Target, a Trm112 family protein from Wenzhouxiangella sp. XN201: MPDPLLDILVCPVSHEPLRPLEKRRLKALNQRIDSGDVQYVDHSDVTETARDALITRDDKVIYLVFDGIPVLLPDRGIGTTQFTDPL

Starting binder, a nanobody (VHH): QVQLVESGGGSVQAGGSLRLSCAASGSDEEFLLQAWFRQAPGKGREGVAVIFFKPYYADAVKGRFTISQDNAKNTLYLQMNSLKPEDTAMYYCAAVFEISRPGNIYDPELYDYWGQGTQVTVSS

Computed backbone of the complex, before any changes:
């Protein structure tokens, strides 16, 4: 069986293209997640760091990737505007 | 200018093995998707294997082919074992930096960069 037809989506909210979040920026994000300083767009806390992430082309929203699978849900975006010191 | 160059094709008897390579040049950015496609005469181009954070395989090759990459050499590989006559095709390396439209990872229209192809011929 092929792995299921993994439908690759653009941002589920804005339809912006998605690209890999650079490793340096991901490390910075994970440090803030570990400090309890990161929220999803629905204001719930992000409690788990990720080995990979995607970001919109316009740099506004990050989506985490767990076990090779992107979590492309509208309420599981991480808004970059929450960071006063940009990533 | 991004360039992809395939190598490693050739003729082999059924049951044999080949290793394809795809050297990438002209980019300092990481590809989001890297893939091997193939096209047999009279058929459309079909996805064979894709790296998207982890490897994915088409049913026809699962368990026989292995996709991998060496980031230090900017090279994508396809190890092809237990080759069958049905694997005879022109094999293409493909890549893209971002997902700009909805689609399936095996859809050639998602990929912006393509090599010229390398022929694999498997005889009975």
């Amino acid at each position: 069986m092929p792995d299921p037809l993994l439908d690759i989506l653009v941002c589920p909210v804005s339809h912006e293209p998605l690209r890999p979040l650079e490793k340096r920026r991901l490390k910075a994000l994970n440090q803030r997640i570990d400090s309890g300083d990161v929220q999803y767009v629905d204001h719930s806390d992000v409690t788990e760091t990720a080995r990979d992430a995607l970001i919109t082309r316009d740099d506004k929203v990050i989506y985490l990737v767990f076990d090779g699978i992107p979590v492309l849900l509208p309420d599981r975006g991480i808004g970059t505007t929450q960071f006063t010191d940009p990533l | 200018q991004v360039q992809l160059v395939e190598s490693g094709g050739g003729s082999v008897q059924a049951g044999g093995s080949l290793r394809l390579s795809c050297a990438a040049s002209g980019s300092d950015e990481e590809f989001l998707l890297q893939a091997w496609f193939r096209q047999a005469p009279g058929k459309g181009r079909e996805g064979v294997a894709v790296i998207f954070f982890k490897p994915y395989y088409a049913d026809a090759v699962k368990g026989r082919f292995t996709i991998s990459q060496d980031n230090a050499k900017n090279t994508l590989y396809l190890q092809m074992n237990s080759l069958k006559p049905e694997d005879t095709a022109m094999y293409y390396c493909a890549a893209v930096f971002e997902i700009s439209r909805p689609g399936n990872i095996y859809d050639p229209e998602l990929y912006d960069y393509w090599g010229q192809g390398t022929q694999v011929t498997v005889s009975s």

The site is mostly loop. It includes the target's largely hydrophobic stretch from L5 to V10, the segment from P17 to P20, and a patch formed by L54, V65, G68 and P70, along with the charged R19, D52 and R57. Numbering is sequential along each chain, with no antibody scheme applied. All structures and outcomes here are computed predictions, not measurements.

## Variant 1: F97H+P102S

Both edits are in CDR3, where F97 grazes target R19 and P20, and P102 grazes target I8, L9 and V10. With F97H+P102S on the binder, predicted binding is far up on the start, and this becomes the running best.

The new side chains make equally faint contact, but binder E30, K54 and Y57 now reach target P20, G68 and D3, respectively. Removing the rigid proline may let the binder settle better, though neither edit is tested alone.

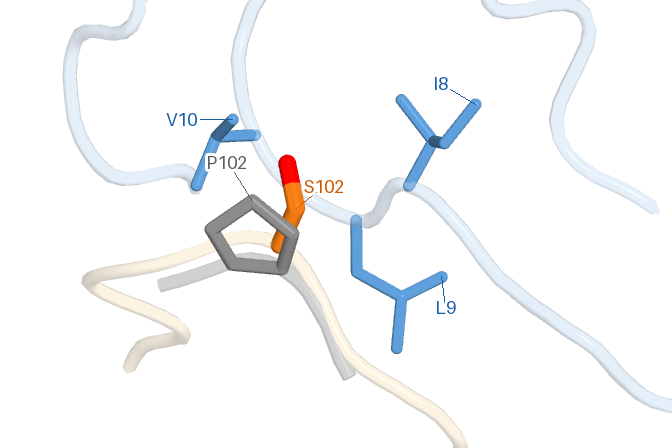
P102S beside target I8, L9 and V10, with the old side chain gray, the new one orange and the target's residues blue. Throughout, dashed lines are the polar contacts of just the one model drawn; the text follows the consensus of the predictions, so the two can differ.

## Variant 2: F53G+S100T

F53 in CDR2 lies against target D52, L54, V65 and G68, and S100 in CDR3 rests on target P17. Swap in this pair and the binder is predicted to end up much weaker.

No reliable bound arrangement emerges. Glycine leaves nothing to cover the mostly nonpolar patch, probably a larger disturbance than threonine's extra methyl.

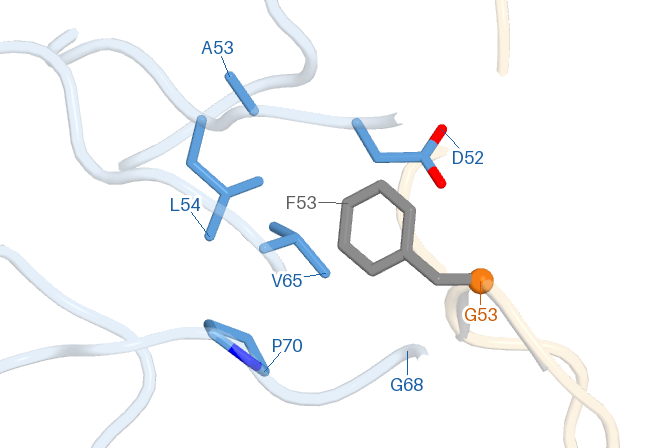
F53G overlaid on the earlier pose, near target D52, L54, V65 and G68.

## Variant 3: I99R+N104F

In CDR3, I99 touches target L9 and shares a backbone hydrogen bond with target L18, while N104 hydrogen-bonds to target D7. Predicted affinity for this variant goes down sharply.

Both bonds disappear, the new residues only skim the target, and binder L32 and Y56 lose contacts too. A long, charged arginine likely fits poorly among these aliphatic side chains.

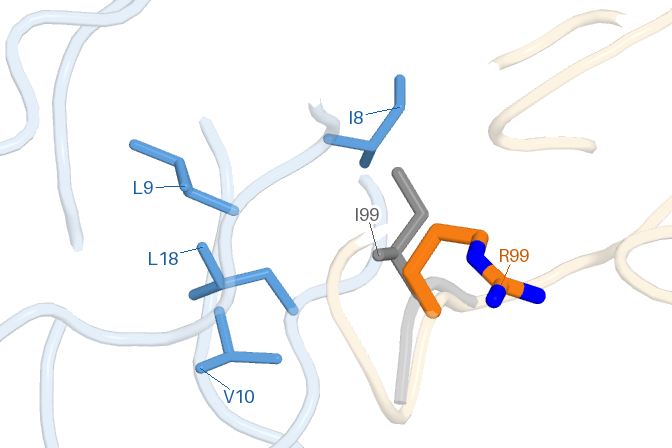
I99R with target I8, L9, V10 and L18.

## Variant 4: E30M+F53Y

E30 in CDR1 leans on target P20, and binder F53 covers the patch around target V65. These edits take predicted binding far below the running best.

The complex is too uncertain to read. Tyrosine keeps the ring, so the patch may have no room for its hydroxyl, but E30M could also be responsible.

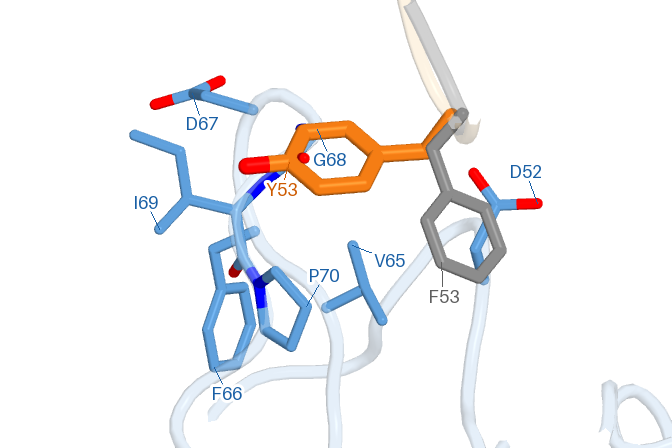
F53Y overlaid on the earlier pose, near target D52, V65, G68 and P70.

## Variant 5: L32N+Y56Q

L32 in CDR1 contacts target P20 and L54. Y56 in CDR2 touches target D3 and L6 and hydrogen-bonds to the backbone of target G68. With both swapped, the modelled binder ends up much weaker.

It has no dependable placement. Polar asparagine is plausibly a poor substitute for leucine against two nonpolar side chains.

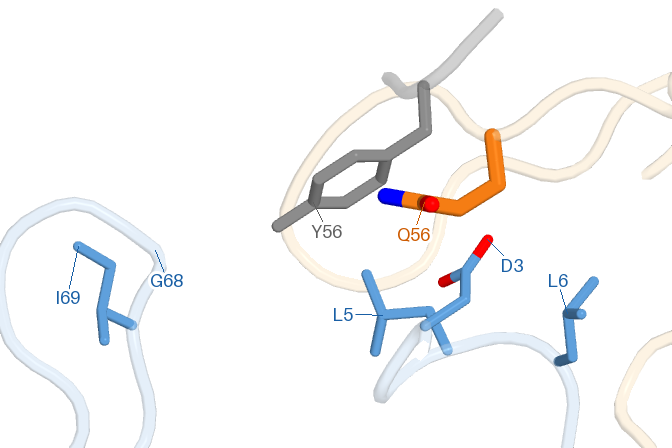
Y56Q with target D3, L5, L6 and G68.

## Variant 6: F53D+Y106P

Binder F53 sits on target D52, L54, V65 and G68, whereas Y106 in CDR3 has no lasting contact. Predicted affinity drops steeply.

No clear binding mode is found. Aspartate would remove the hydrophobic cover and put a like charge beside target D52, and proline may distort CDR3.

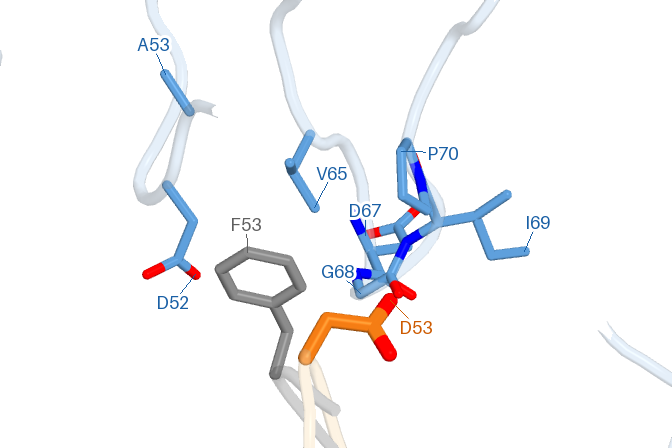
F53D overlaid on the earlier pose, near target D52, V65, G68 and P70.

## Variant 7: F52T+Y57R

In CDR2, F52 presses against target L6, L9 and P70, and the backbone of Y57 hydrogen-bonds to target D3. With F52T+Y57R, computed binding is far down against the running best.

Neither new residue stays in contact, and the hydrogen bonds from binder Y56 and N104 also go. Threonine is probably too short to span the surface that the ring covers.

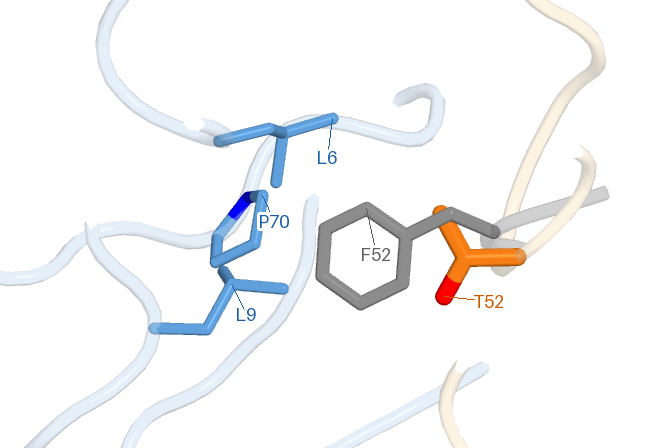
F52T with target L6, L9 and P70.

## Variant 8: F53E+Y57H

These edits replace the binder's F53 ring, next to target D52 and V65, and its Y57, whose backbone bonds to target D3. Swap them in and a much weaker binder is predicted.

Its position on the target is unresolved. Like aspartate, glutamate would bring negative charge to a greasy patch that already has an acid beside it.

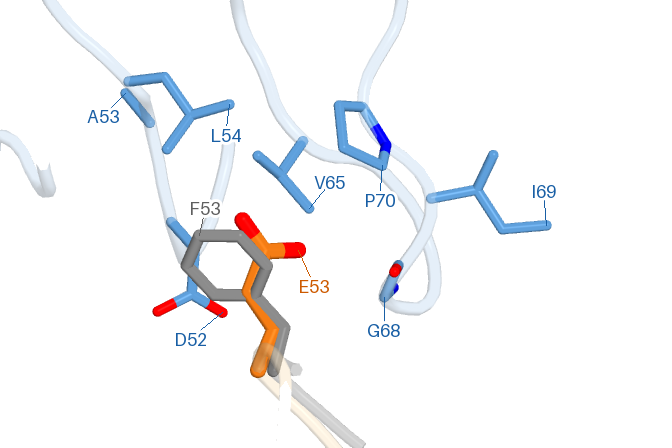
F53E overlaid on the earlier pose, near target D52, L54, V65 and P70.

## Variant 9: I99M+L110E

Binder I99 contacts target L9 and the backbone of target L18, while L110, further along CDR3, just brushes that same L9. Expected affinity goes down by a wide margin.

There are no trustworthy contacts to inspect. Flexible methionine may fit less snugly than isoleucine, or the new charge may be unwelcome near the hydrophobic loop.

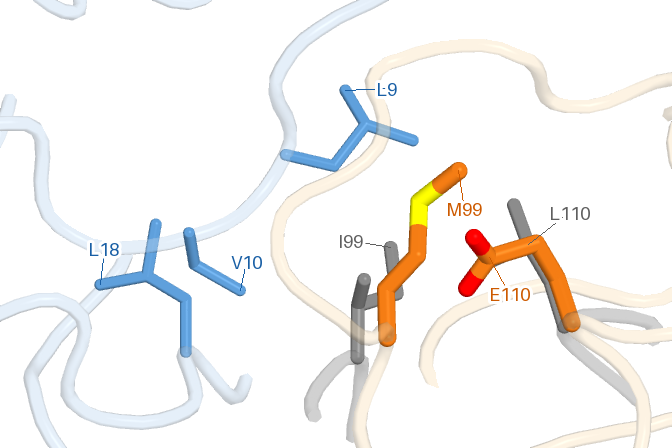
I99M+L110E overlaid on the earlier pose, near target L9, V10 and L18.

## Variant 10: L32I+I105M

Binder L32 touches target P20 and L54. I105 in CDR3 lies against target L6 and shares a backbone hydrogen bond with it. With L32I+I105M on the binder, predicted binding is up, and both edits are carried forward.

I32 adds target R19 to its contacts, M105 spans target L6 and I8, and binder F53 extends to target P70. Broader nonpolar packing seems to outweigh the hydrogen bonds lost at binder positions 56, 57, 104 and 105.

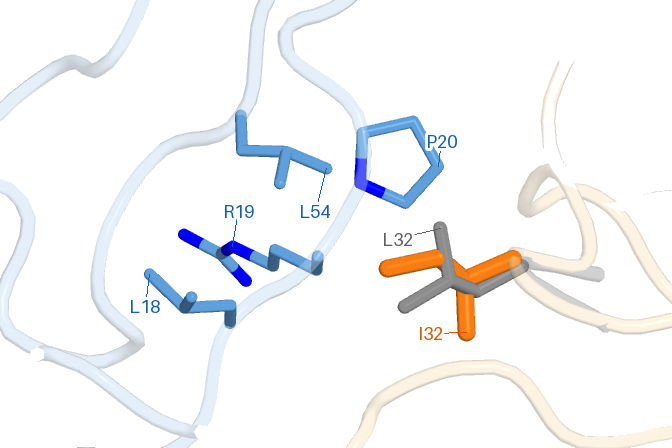
L32I with target L18, R19, P20 and L54.

## Variant 11: I99V+S102P

Binder I99 now rests on target I8 and still bonds to target L18. Binder S102 touches target L9 and hydrogen-bonds to the backbone of target V10. The swap leaves a far weaker binder in the prediction.

V99 keeps the backbone bond but shifts to target L9, and P102 meets target V10 without a hydrogen bond. Proline cannot donate one, which may compound the effect of shortening I99.

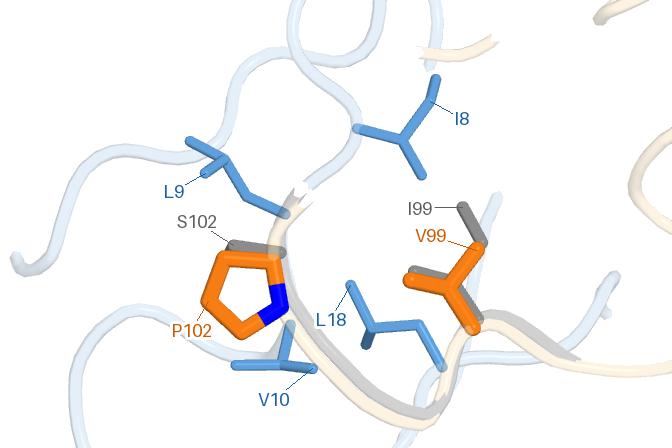
I99V+S102P with target I8, L9, V10 and L18.

## Variant 12: F53K+G103Y

Binder F53 covers target D52, L54, V65, G68 and P70, and G103 in CDR3 pairs backbones with target I8. Predicted affinity falls heavily.

The binder finds no well-defined position. Lysine lacks the ring's flat face, and tyrosine may crowd a spot where the chains run close.

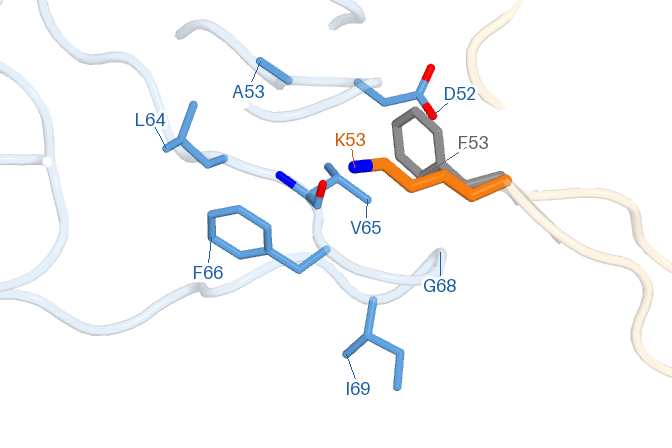
F53K overlaid on the earlier pose, near target D52, V65 and G68.

## Variant 13: Y56V+I99V

Binder Y56 rests on target L6, and binder I99 engages target I8 and L18. This pair puts modelled binding below the running best.

V56 hardly reaches target L5 and L6, while V99 keeps both partners. Binder K54 gains a hydrogen bond to the backbone of target D67, but binder F53 loses target P70, as in the other I99V variant. The smaller side chains may alter how the binder sits.

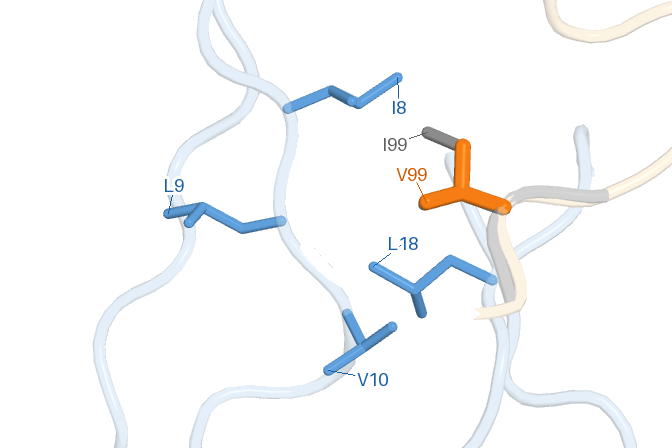
I99V with target I8, L9, V10 and L18.

## Variant 14: I32L+Y56Q

Binder I32 contacts target R19, P20 and L54, and binder Y56 contacts target L6. Swap in I32L+Y56Q and the binder is expected to be weaker.

Q56 holds on to target L6, but L32 misses target R19, and binder S102 loses its hydrogen bond. Isoleucine's shape may suit this spot better than leucine's, though Y56Q could share the cost.

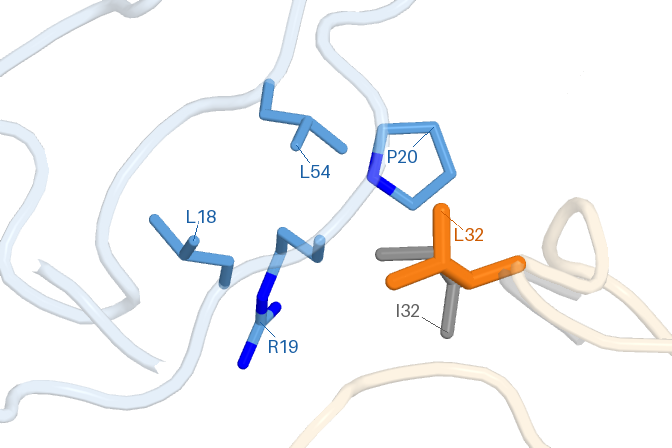
I32L with target L18, R19, P20 and L54.

## Variant 15: H97V+I99M

Binder H97 lies at the fringe of target R19 and P20, and binder I99 meets target I8 and L18. Predicted affinity for the variant goes far down.

The new residues keep those contacts, so local packing does not explain the drop. The effect may be indirect: binder E98 comes off target R19, and binder S102 loses its bond to target V10.

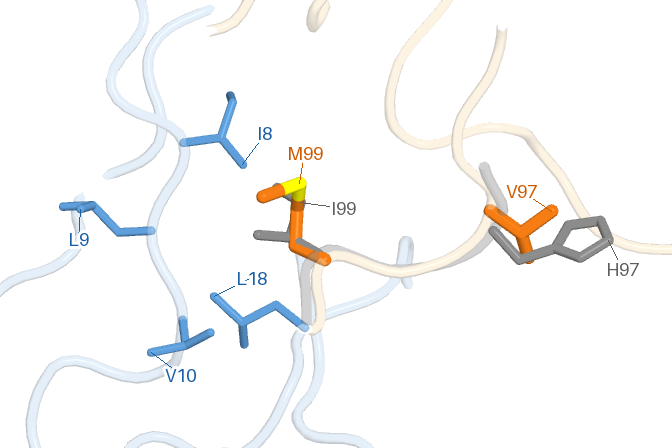
H97V+I99M with target I8, L9, V10 and L18.

## Variant 16: I32V+Y56E

Binder I32 spans target R19, P20 and L54, while binder Y56 leans on target L6. With I32V+Y56E, predicted binding is about flat, and the running best stays unchanged.

V32 retains only target P20, E56 still touches target L6, and binder F52 picks up target L54, perhaps compensating for the smaller valine. The ring at binder position 56 appears dispensable here.

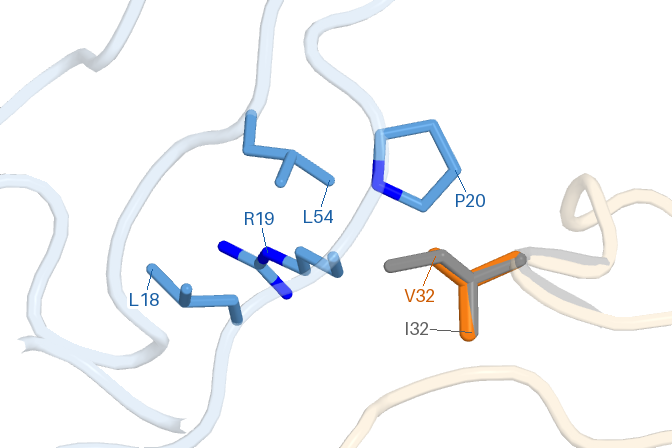
I32V with target L18, R19, P20 and L54.

## Variant 17: S100A+G103S

Binder S100 only skims target V10, P17 and R57, and binder G103 shares a backbone hydrogen bond with target I8. Swap in this pair and the predicted binder ends up stronger, becoming the running best.

A100 settles on target P17, and S103 makes backbone bonds with both target D7 and I8. A methyl plausibly suits the proline ring, and the added backbone pairing may help anchor CDR3.

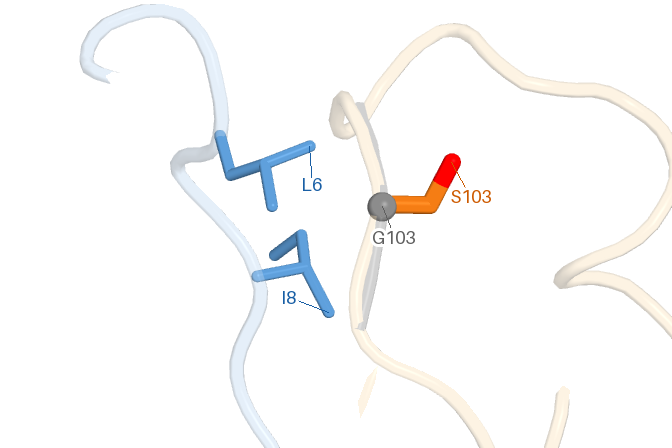
G103S with target L6 and I8.

## Variant 18: F52L+A100H

Binder F52 bridges target I8 and P70, and binder A100 sits on target P17. Computed affinity for this variant goes down.

H100 stays on target P17, but L52 no longer reaches target P70, and binder L110 leaves target I8. The lost packing likely outweighs a new backbone bond between binder M105 and target L6.

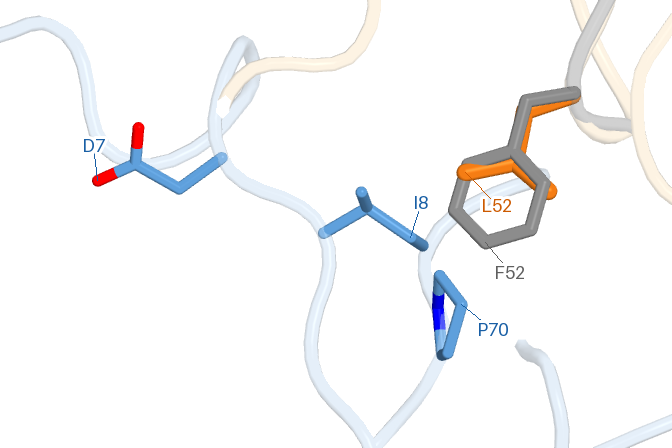
F52L with target D7, I8 and P70.

## Variant 19: F53K+S103Q

Binder F53 covers target D52, L54, V65, G68 and P70, while binder S103 pairs with the backbone of target D7 and I8. With these edits, predicted binding is far down against the running best.

K53 forms a salt bridge with target D52 but gives up target L54 and P70, and Q103 loses the bond to target D7. The charge pair apparently cannot make up for these losses.

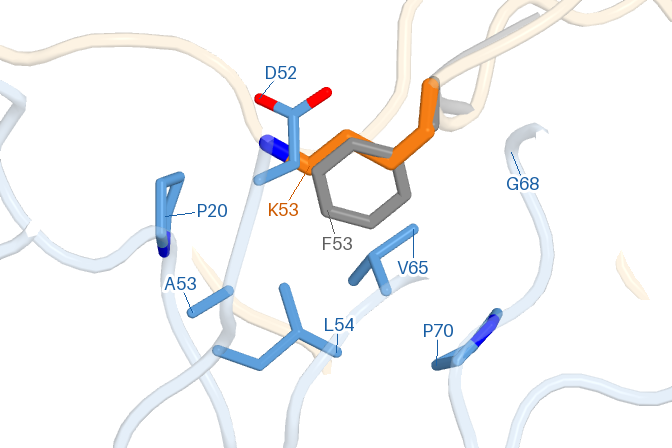
F53K with target D52, L54, V65, G68 and P70.

## The resulting design

The overall best is variant 17, which carries L32I+F97H+S100A+P102S+G103S+I105M: QVQLVESGGGSVQAGGSLRLSCAASGSDEEFILQAWFRQAPGKGREGVAVIFFKPYYADAVKGRFTISQDNAKNTLYLQMNSLKPEDTAMYYCAAVHEIARSSNMYDPELYDYWGQGTQVTVSS

It is predicted to bind far better than the start, and its interface is modelled with confidence.

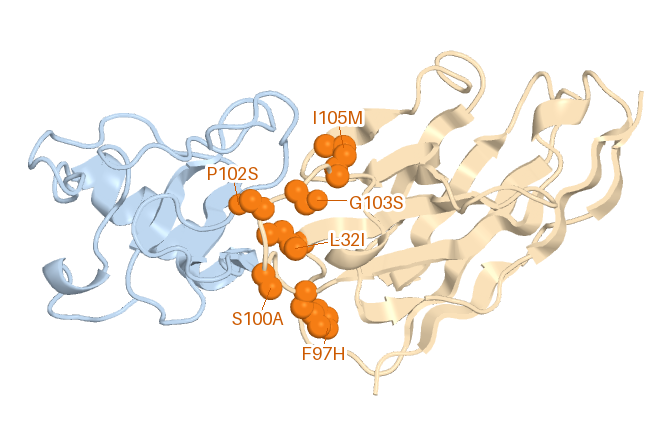
The whole final complex, with the target pale blue, the binder pale orange and the side chains that differ from the start as orange spheres.

## What the predictions favor

Because the edits come in pairs, preferences at single positions are inferences. In CDR2, the predictions favor two phenylalanines: F53 over the patch around target L54 and V65, and F52 across target I8 and P70. In CDR1, position 32 wants an aliphatic side chain against target P20, with isoleucine making the widest contact. Binder position 56 looks more tolerant.

CDR3 holds the target largely through backbone hydrogen bonds, from I99 to target L18 and from S103 to target D7 and I8. The favored side chains are isoleucine at 99, alanine at 100, serine at 102 and 103, and methionine at 105. Binder E98 adds a salt bridge to target R57, though no variant tests it.

The predictions argue against replacing binder F53, even with tyrosine or with a lysine that can pair with target D52, and against replacing I99, even with valine or methionine. They also disfavor a smaller residue at binder position 52, asparagine at 32, proline at 102, and bulky side chains at 100 or 103.